Biochemist: A phenylalanine sits on a strand at this site, close to a helix bearing charged side chains. It belongs to the molybdopterin synthase sulfur carrier subunit from Gammaproteobacteria, and the binder is an antibody Fv.

The target is: MIKVVFFARVREQLGMDELALQAEFADVSSLRTHLAKRNDNWARVFADHNLLVAVNHEMASSATALTSGDEVAFFPPVTGG

The starting design is: VH: QVQLVQSGAEVKKPGASVKVSCKGSGYTFKKYPIHWVRQAPGQRLEWIGEILTFAGVPYYNQKFKGRVTLTVDISASTAYMELSSLRSEDTAVYYCARGIDPPFHPRDLAVWGQGTLVTVSS VL: DVVMTQSPLSLPVTPGEPASISCRSSQSALYSNGEQRLNWYLQKPGQSPQLLIYGASNRFSGVPDRFSGSGSGTDFTLKISRVEAEDVGVYYCMQITPALLTFGQGTKVEIK

A model of the two together, with the target as the first chain:
């Protein structure tokens, strides 16, 4: 099980703040691909090159490996002014 | 134990700014967002916003957009709320709060600071 | 915007009597996972808020069983089966949504 959490305006864009997934994912990239398939809105959100990711409260990248029990957070960058 | 300890009361004039601190202890500070809530005298609680502590990413109630800045110093286990262009209606007790671990929702605010009275008087 | 409406706003009670507080939201608190994102807080005089009920009906750790929550969707109720002097204060419902946390107006419970 992977717990996915959404923060800031990503929660508004997706209409939810967390999602539990029973599927297994090798890395963040495969997770993003899975999430993007839910509908056109999710595809648009996860196509954003600026979307940040963290795994277990540490900044991560698309290549970061995932294991069962991980928590993955998606959030936007802080905009300057 | 898990605590949030806030800075002391402040008296400010209209147009000034105030910065309230909230120091977390007894837990891993970066694991939990810090929320800010205020309460004007005799009024309801009002959510100001939250900050994702490990990343320093704030998110604001639109009512306060443009006047509030949330920041964090992870090395000091301290969150800050700065409110600018103060008006008399900003007179309130300002609280910091955090959620708790699963199975609770991350925004089930169960741990609260003691509150900081900010008085804005002309 | 979410509008939270509590009733009554003031509730004088005699110790030992029951109390009931309603909370209505303009937006359903039901999440897709079946959970109700509605909490109850008590703010005793001069104190910070304390969590009483989470998920509409679950008592938080250490909360006496005379407190119970019920309801779903947009209509919720907090009941105190037998009010005690230590129960005085202002009770707030709070709804969690993706955008914000919204509190009700509060219900002041006081001893008559």
């Amino acid at each position: 099980m992977i717990k996915v959490v959404f923060f800031a305006r990503v929660r508004e864009q997706l209409g939810m703040d967390e999602l539990a997934l029973q599927a297994e994912f090798a890395d963040v990239s495969s997770l993003r691909t899975h999430l993007a398939k839910r509908n056109d809105n999710w595809a648009r959100v996860f196509a954003d090159h600026n979307l940040l990711v963290a795994v277990n409260h540490e900044m991560a990248s698309s290549a970061t490996a995932l294991t069962s029990g991980d928590e993955v957070a998606f959030f936007p960058p802080v905009t300057g002014g | 134990q898990v605590q949030l300890v806030q800075s002391g009361a402040e008296v400010k004039k209209p147009g000034a700014s105030v910065k309230v601190s909230c120091k977390g202890s007894g837990y891993t500070f970066k694991k939990y967002p810090i929320h800010w809530v205020r309460q004007a005298p005799g009024q309801r609680l009002e959510w100001i916003g939250e900050i994702l502590t490990f990343a320093g990413v704030p998110y604001y109630n639109q009512k306060f957009k443009g006047r509030v800045t949330l920041t964090v110093d992870i090395s000091a286990s301290t969150a800050y709320m700065e409110l600018s262009s103060l008006r008399s209606e900003d007179t309130a007790v300002y609280y910091c709060a955090r959620g708790i671990d699963p199975p609770f929702h991350p925004r089930d605010l169960a741990v609260w600071g003691q509150g900081t009275l900010v008085t804005v008087s002309s | 915007d979410v509008v939270m409406t509590q009733s009554p706003l003031s509730l004088p009670v005699t110790p030992g009597e029951p109390a009931s507080i309603s909370c209505r939201s303009s937006q359903s608190a039901l999440y897709s996972n079946g959970e109700q994102r509605l909490n109850w807080y008590l703010q005793k005089p001069g104190q910070s808020p304390q969590l009483l009920i989470y998920g509409a009906s679950n008592r938080f750790s250490g909360v006496p069983d005379r407190f119970s929550g019920s309801g779903s969707g947009t209509d919720f109720t907090l009941k105190i089966s037998r009010v005690e002097a230590e129960d005085v204060g202002v009770y707030y419902c709070m709804q969690i949504t993706p955008a914000l946390l919204t509190f009700g107006q509060g219900t002041k419970v006081e001893i008559k």

How do they meet?

Structural biologist: That phenylalanine, F7, forms a hydrophobic patch with F75 under CDR-H2, while R11, D17, E18 and E58 make salt bridges. Target residues have no prefix, binder residues take H: or L: for heavy or light chain, and numbering is sequential along each chain. All structures and binding effects here are computed, not measured.

Biochemist: How does H:F54L compare with the starting design?

Structural biologist: It is predicted to bind better and becomes the parent sequence for further trials. In CDR-H2, phenylalanine lies against A54, H57 and F75. Leucine keeps only H57, and H:Y59 leaves F7. The smaller side chain may fit more easily, though the contacts alone don't explain the gain.

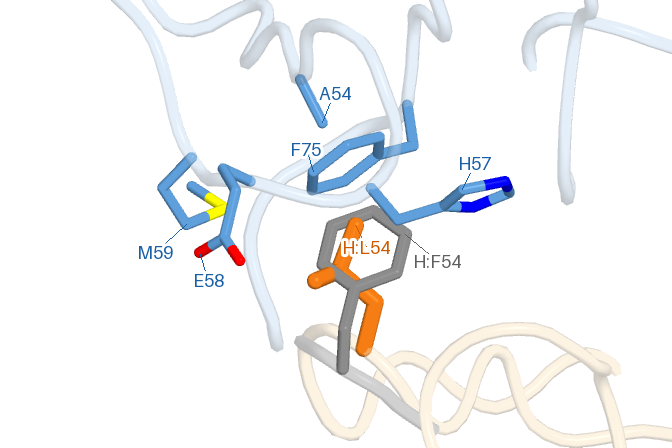
H:F54L, with the old side chain gray, the new one orange, and target residues A54, H57, E58, M59 and F75 blue. In every panel, a dashed line is a polar contact in that particular model; the text goes by what most predictions agree on, which may be fewer bonds.

Biochemist: Would H:L54Y mature affinity?

Structural biologist: No, predicted affinity falls sharply. Leucine rests on H57, whereas the tyrosine variant has no reliable placement. Phenylalanine could dock here, so the added hydroxyl may be hard to accommodate.

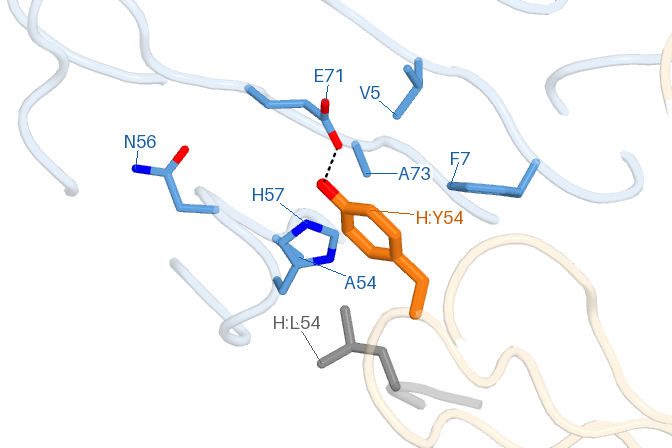
H:L54Y among target residues including F7, A54, H57 and E71.

Biochemist: Does H:R107K favour or disfavour complex formation?

Structural biologist: It strongly disfavours it in the model. This CDR-H3 arginine pairs with D17 and lies against R11 despite their like charges. Lysine yields no dependable complex, suggesting that the flat guanidinium group matters beyond its charge.

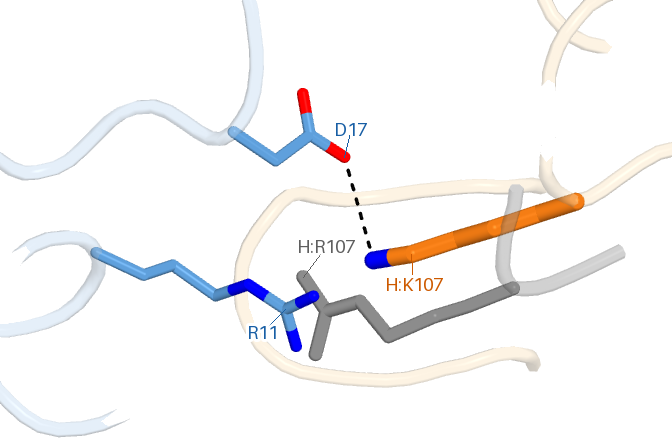
H:R107K beside target R11 and D17.

Biochemist: How does binding compare after H:P102S?

Structural biologist: It is predicted to be comparable, so the parent sequence stays. This CDR-H3 proline only grazes K3, and serine finds no lasting partner, so little changes at the interface.

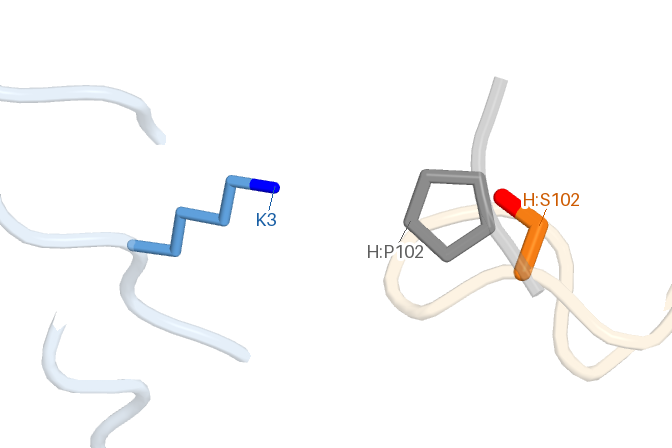
H:P102S near target K3.

Biochemist: Is H:R107Y an affinity-maturing change?

Structural biologist: No, it greatly erodes computed affinity, leaving the binding geometry uncertain. Tyrosine offers a flat face but cannot replace the salt bridge to D17. The position seems to need arginine's shape and charge together.

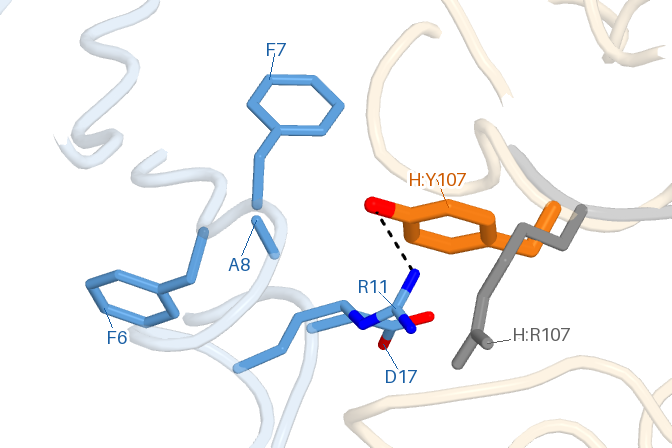
H:R107Y with target F7, R11 and D17 among its neighbours.

Biochemist: Is the complex favoured by H:L52F together with L:P98Q?

Structural biologist: It is predicted to be heavily disfavoured. In the parent sequence, H:L52 covers F7 and F75, while L:P98 in CDR-L3 touches R11 and G15 and makes a backbone hydrogen bond to R11. The variant has no trustworthy pose, and neither change can be blamed alone.

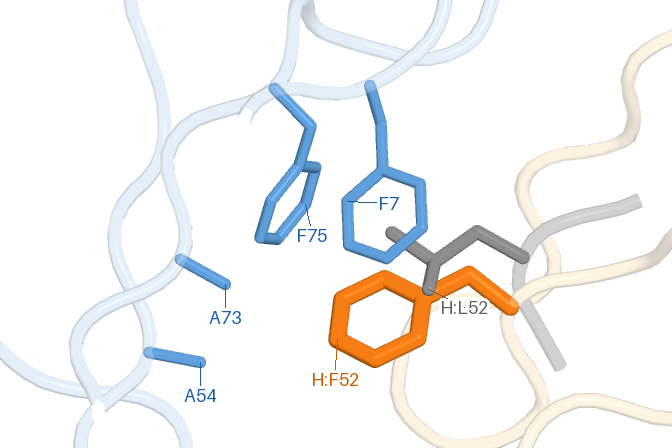
H:L52F facing target F7, A54, A73 and F75.

Biochemist: How does H:A55L compare with the parent sequence?

Structural biologist: It is expected to bind far worse. Alanine sits against F75, and with leucine no convincing arrangement emerges. There is probably too little room for the larger side chain.

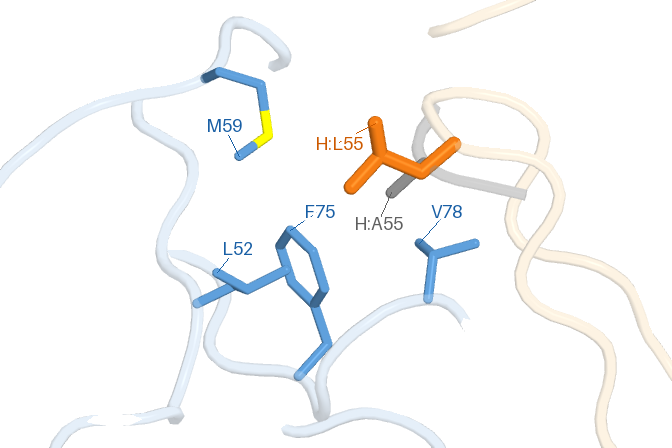
H:A55L near target L52, M59, F75 and V78.

Biochemist: Would H:V57T with L:P98A mature affinity?

Structural biologist: No, modelled affinity drops steeply, with no clear binding mode. H:V57 contacts F75, P76 and V78, a nonpolar surface that may suit threonine's hydroxyl poorly. But the proline against R11 and G15 goes too, so the cause is unresolved.

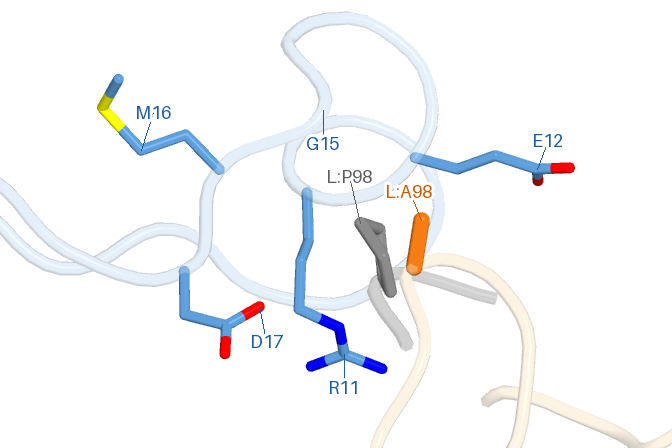
L:P98A laid onto the parent sequence's pose, near target R11, E12 and G15.

Biochemist: What do H:K31V and L:S32E together do to complex formation?

Structural biologist: It is essentially unaffected in the prediction, and neither is kept. Valine leans on H57 as lysine does, and glutamate, like serine, merely brushes M16. These contacts appear fairly indifferent to charge.

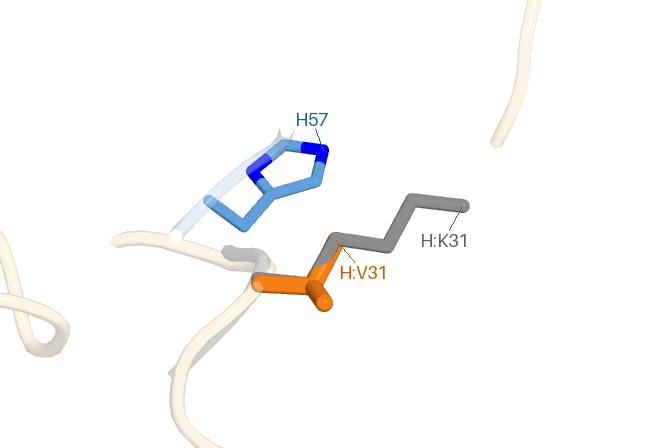
H:K31V beside target H57.

Biochemist: How does the binder fare with H:E50W?

Structural biologist: It is predicted to bind much worse. H:E50 forms a salt bridge with R11. Tryptophan removes the charge and adds bulk, and either could explain why the variant cannot be placed reliably.

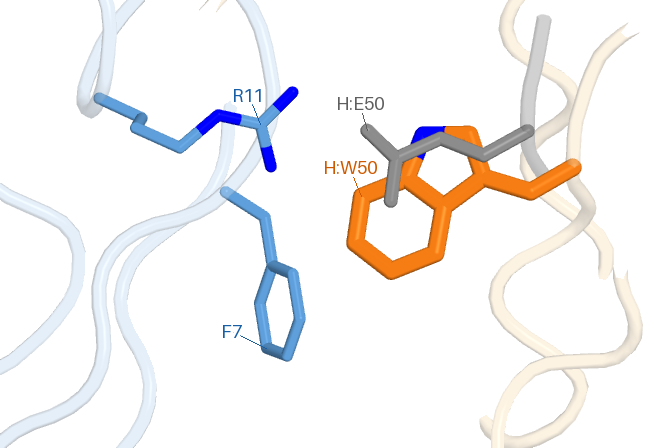
H:E50W next to target F7 and R11.

Biochemist: Does H:L52Y mature affinity?

Structural biologist: Yes, predicted affinity rises, and this becomes the parent sequence. Tyrosine retains leucine's contacts with F7 and F75, while H:L54 gains E58 and H:Y59 gains R9. A ring plausibly suits this aromatic patch. The earlier loss with phenylalanine could then reflect the accompanying L:P98Q, or the missing hydroxyl.

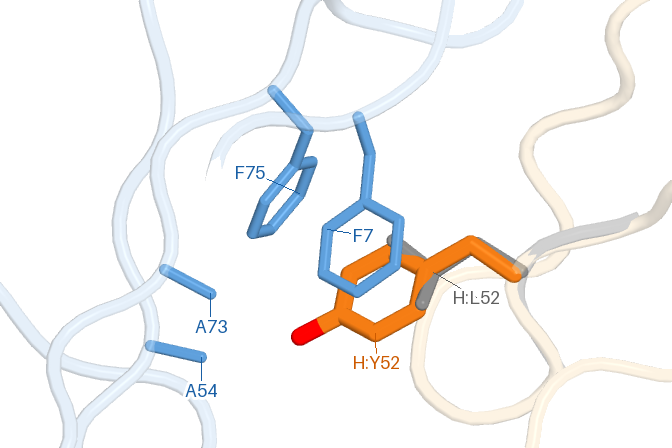
H:L52Y facing target F7, A54, A73 and F75.

Biochemist: Is association favoured by H:F29K?

Structural biologist: It is disfavoured in the model, so phenylalanine stays. That residue has no steady target contact, and lysine only skims H57. However, H:K30 trades its E58 salt bridge for contact with H57, and the H:H105 hydrogen bond moves from D17 to E18. The phenylalanine may support CDR-H1 from within.

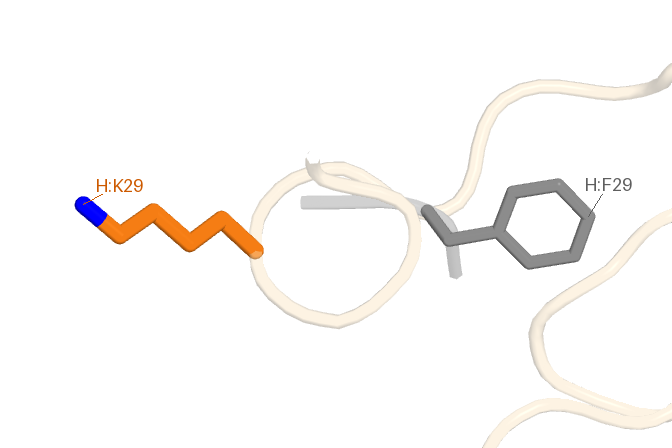
H:F29K with the old binder laid onto the new pose and no target residue close enough to draw.

Biochemist: How does H:P106H compare with the parent sequence?

Structural biologist: It is expected to bind better and is carried forward. Proline hardly reaches E18, whereas histidine settles against F7. Elsewhere in CDR-H3, H:P102 gains H57 and H:P103 gains K3 and E71, although H:H105 loses its hydrogen bond to D17. Both the new ring contact and a freer backbone may help.

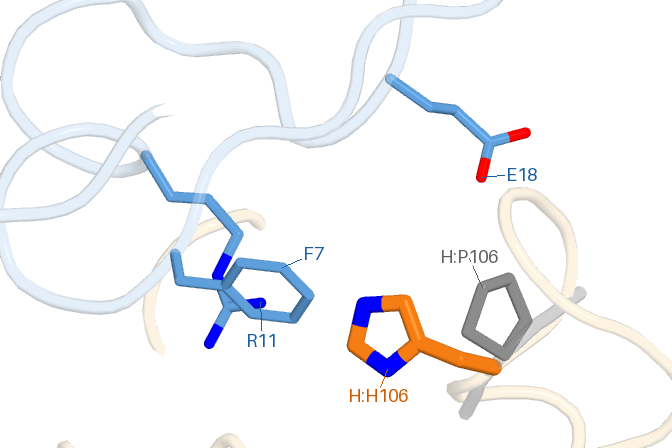
H:P106H with target F7, R11 and E18.

Biochemist: Would H:P33L with L:P98N count as affinity maturation?

Structural biologist: Yes, computed affinity improves, and both enter the parent sequence. H:L33 touches F7 as proline does. L:N98 keeps the G15 contact and the backbone hydrogen bond to R11, but no longer packs against R11. L:S32 gains a hydrogen bond to the G15 backbone, while L:Y31 loses one to D17 and L:A99 leaves E12. These mixed shifts don't reveal which change helps.

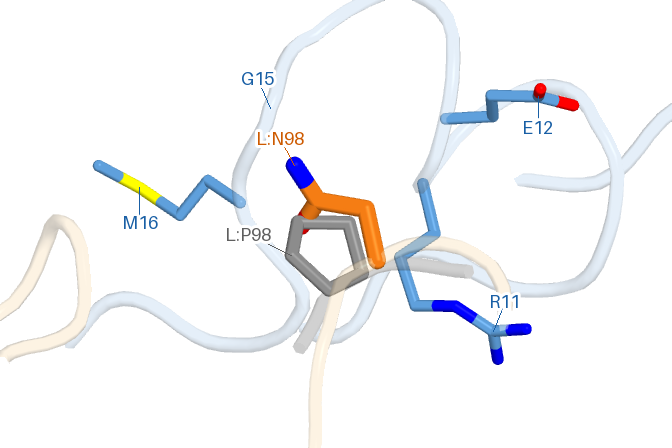
L:P98N beside target R11, E12, G15 and M16.

Biochemist: Do H:E50A and H:L54F together favour the complex?

Structural biologist: They are predicted to disfavour it strongly, leaving no credible pose. Alanine cannot pair with R11, and phenylalanine replaces a leucine now nestled against H57, E58 and M59. Since the starting design docks with H:F54, the lost salt bridge is the likelier cause, though this trial doesn't isolate it.

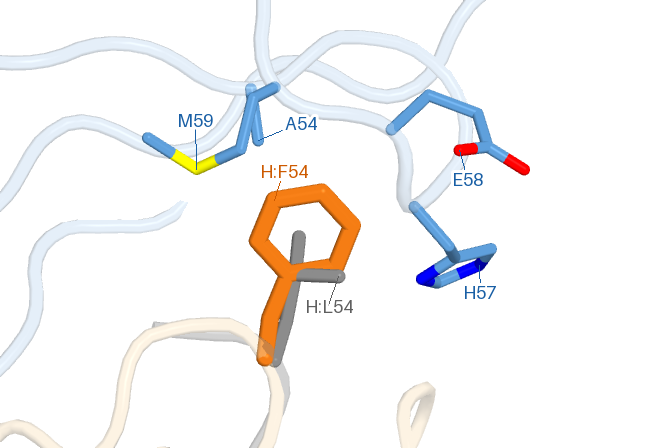
H:L54F laid onto the parent sequence's pose, near target A54, H57, E58 and M59.

Biochemist: Which design is best overall?

Structural biologist: The one combining H:P33L, H:L52Y, H:F54L, H:P106H and L:P98N. It is predicted to bind far better than the start, with a confidently modelled interface.

Its sequence is: VH: QVQLVQSGAEVKKPGASVKVSCKGSGYTFKKYLIHWVRQAPGQRLEWIGEIYTLAGVPYYNQKFKGRVTLTVDISASTAYMELSSLRSEDTAVYYCARGIDPPFHHRDLAVWGQGTLVTVSS VL: DVVMTQSPLSLPVTPGEPASISCRSSQSALYSNGEQRLNWYLQKPGQSPQLLIYGASNRFSGVPDRFSGSGSGTDFTLKISRVEAEDVGVYYCMQITNALLTFGQGTKVEIK

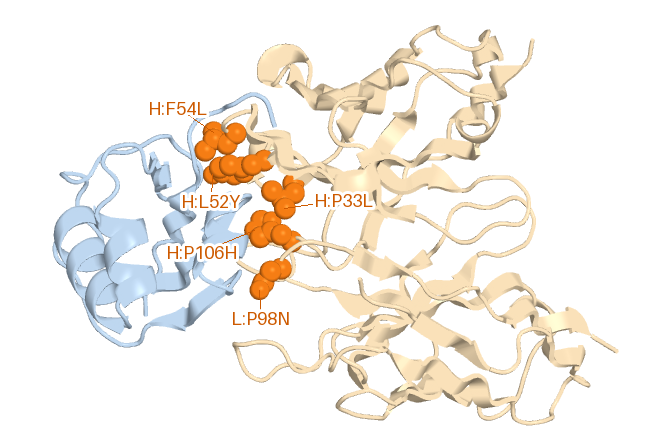
The whole final complex, with the target pale blue, the binder pale orange, and side chains that differ from the start as orange spheres.

Biochemist: So what does this target want from a binder?

Structural biologist: The predictions favour a covered hydrophobic patch with matched charges beside it. That means rings at H:Y52 and H:H106 against F7, a small H:A55 against F75, and leucine at H:L54 along H57, E58 and M59. Acidic H:E50 meets R11, and H:R107 meets D17. H:L33 and L:N98 are supported only as a pair.

They argue against aromatic replacements for H:L54, bulk at H:A55, lysine in place of H:F29, and giving up H:E50 or H:R107, even when lysine preserves the arginine's charge.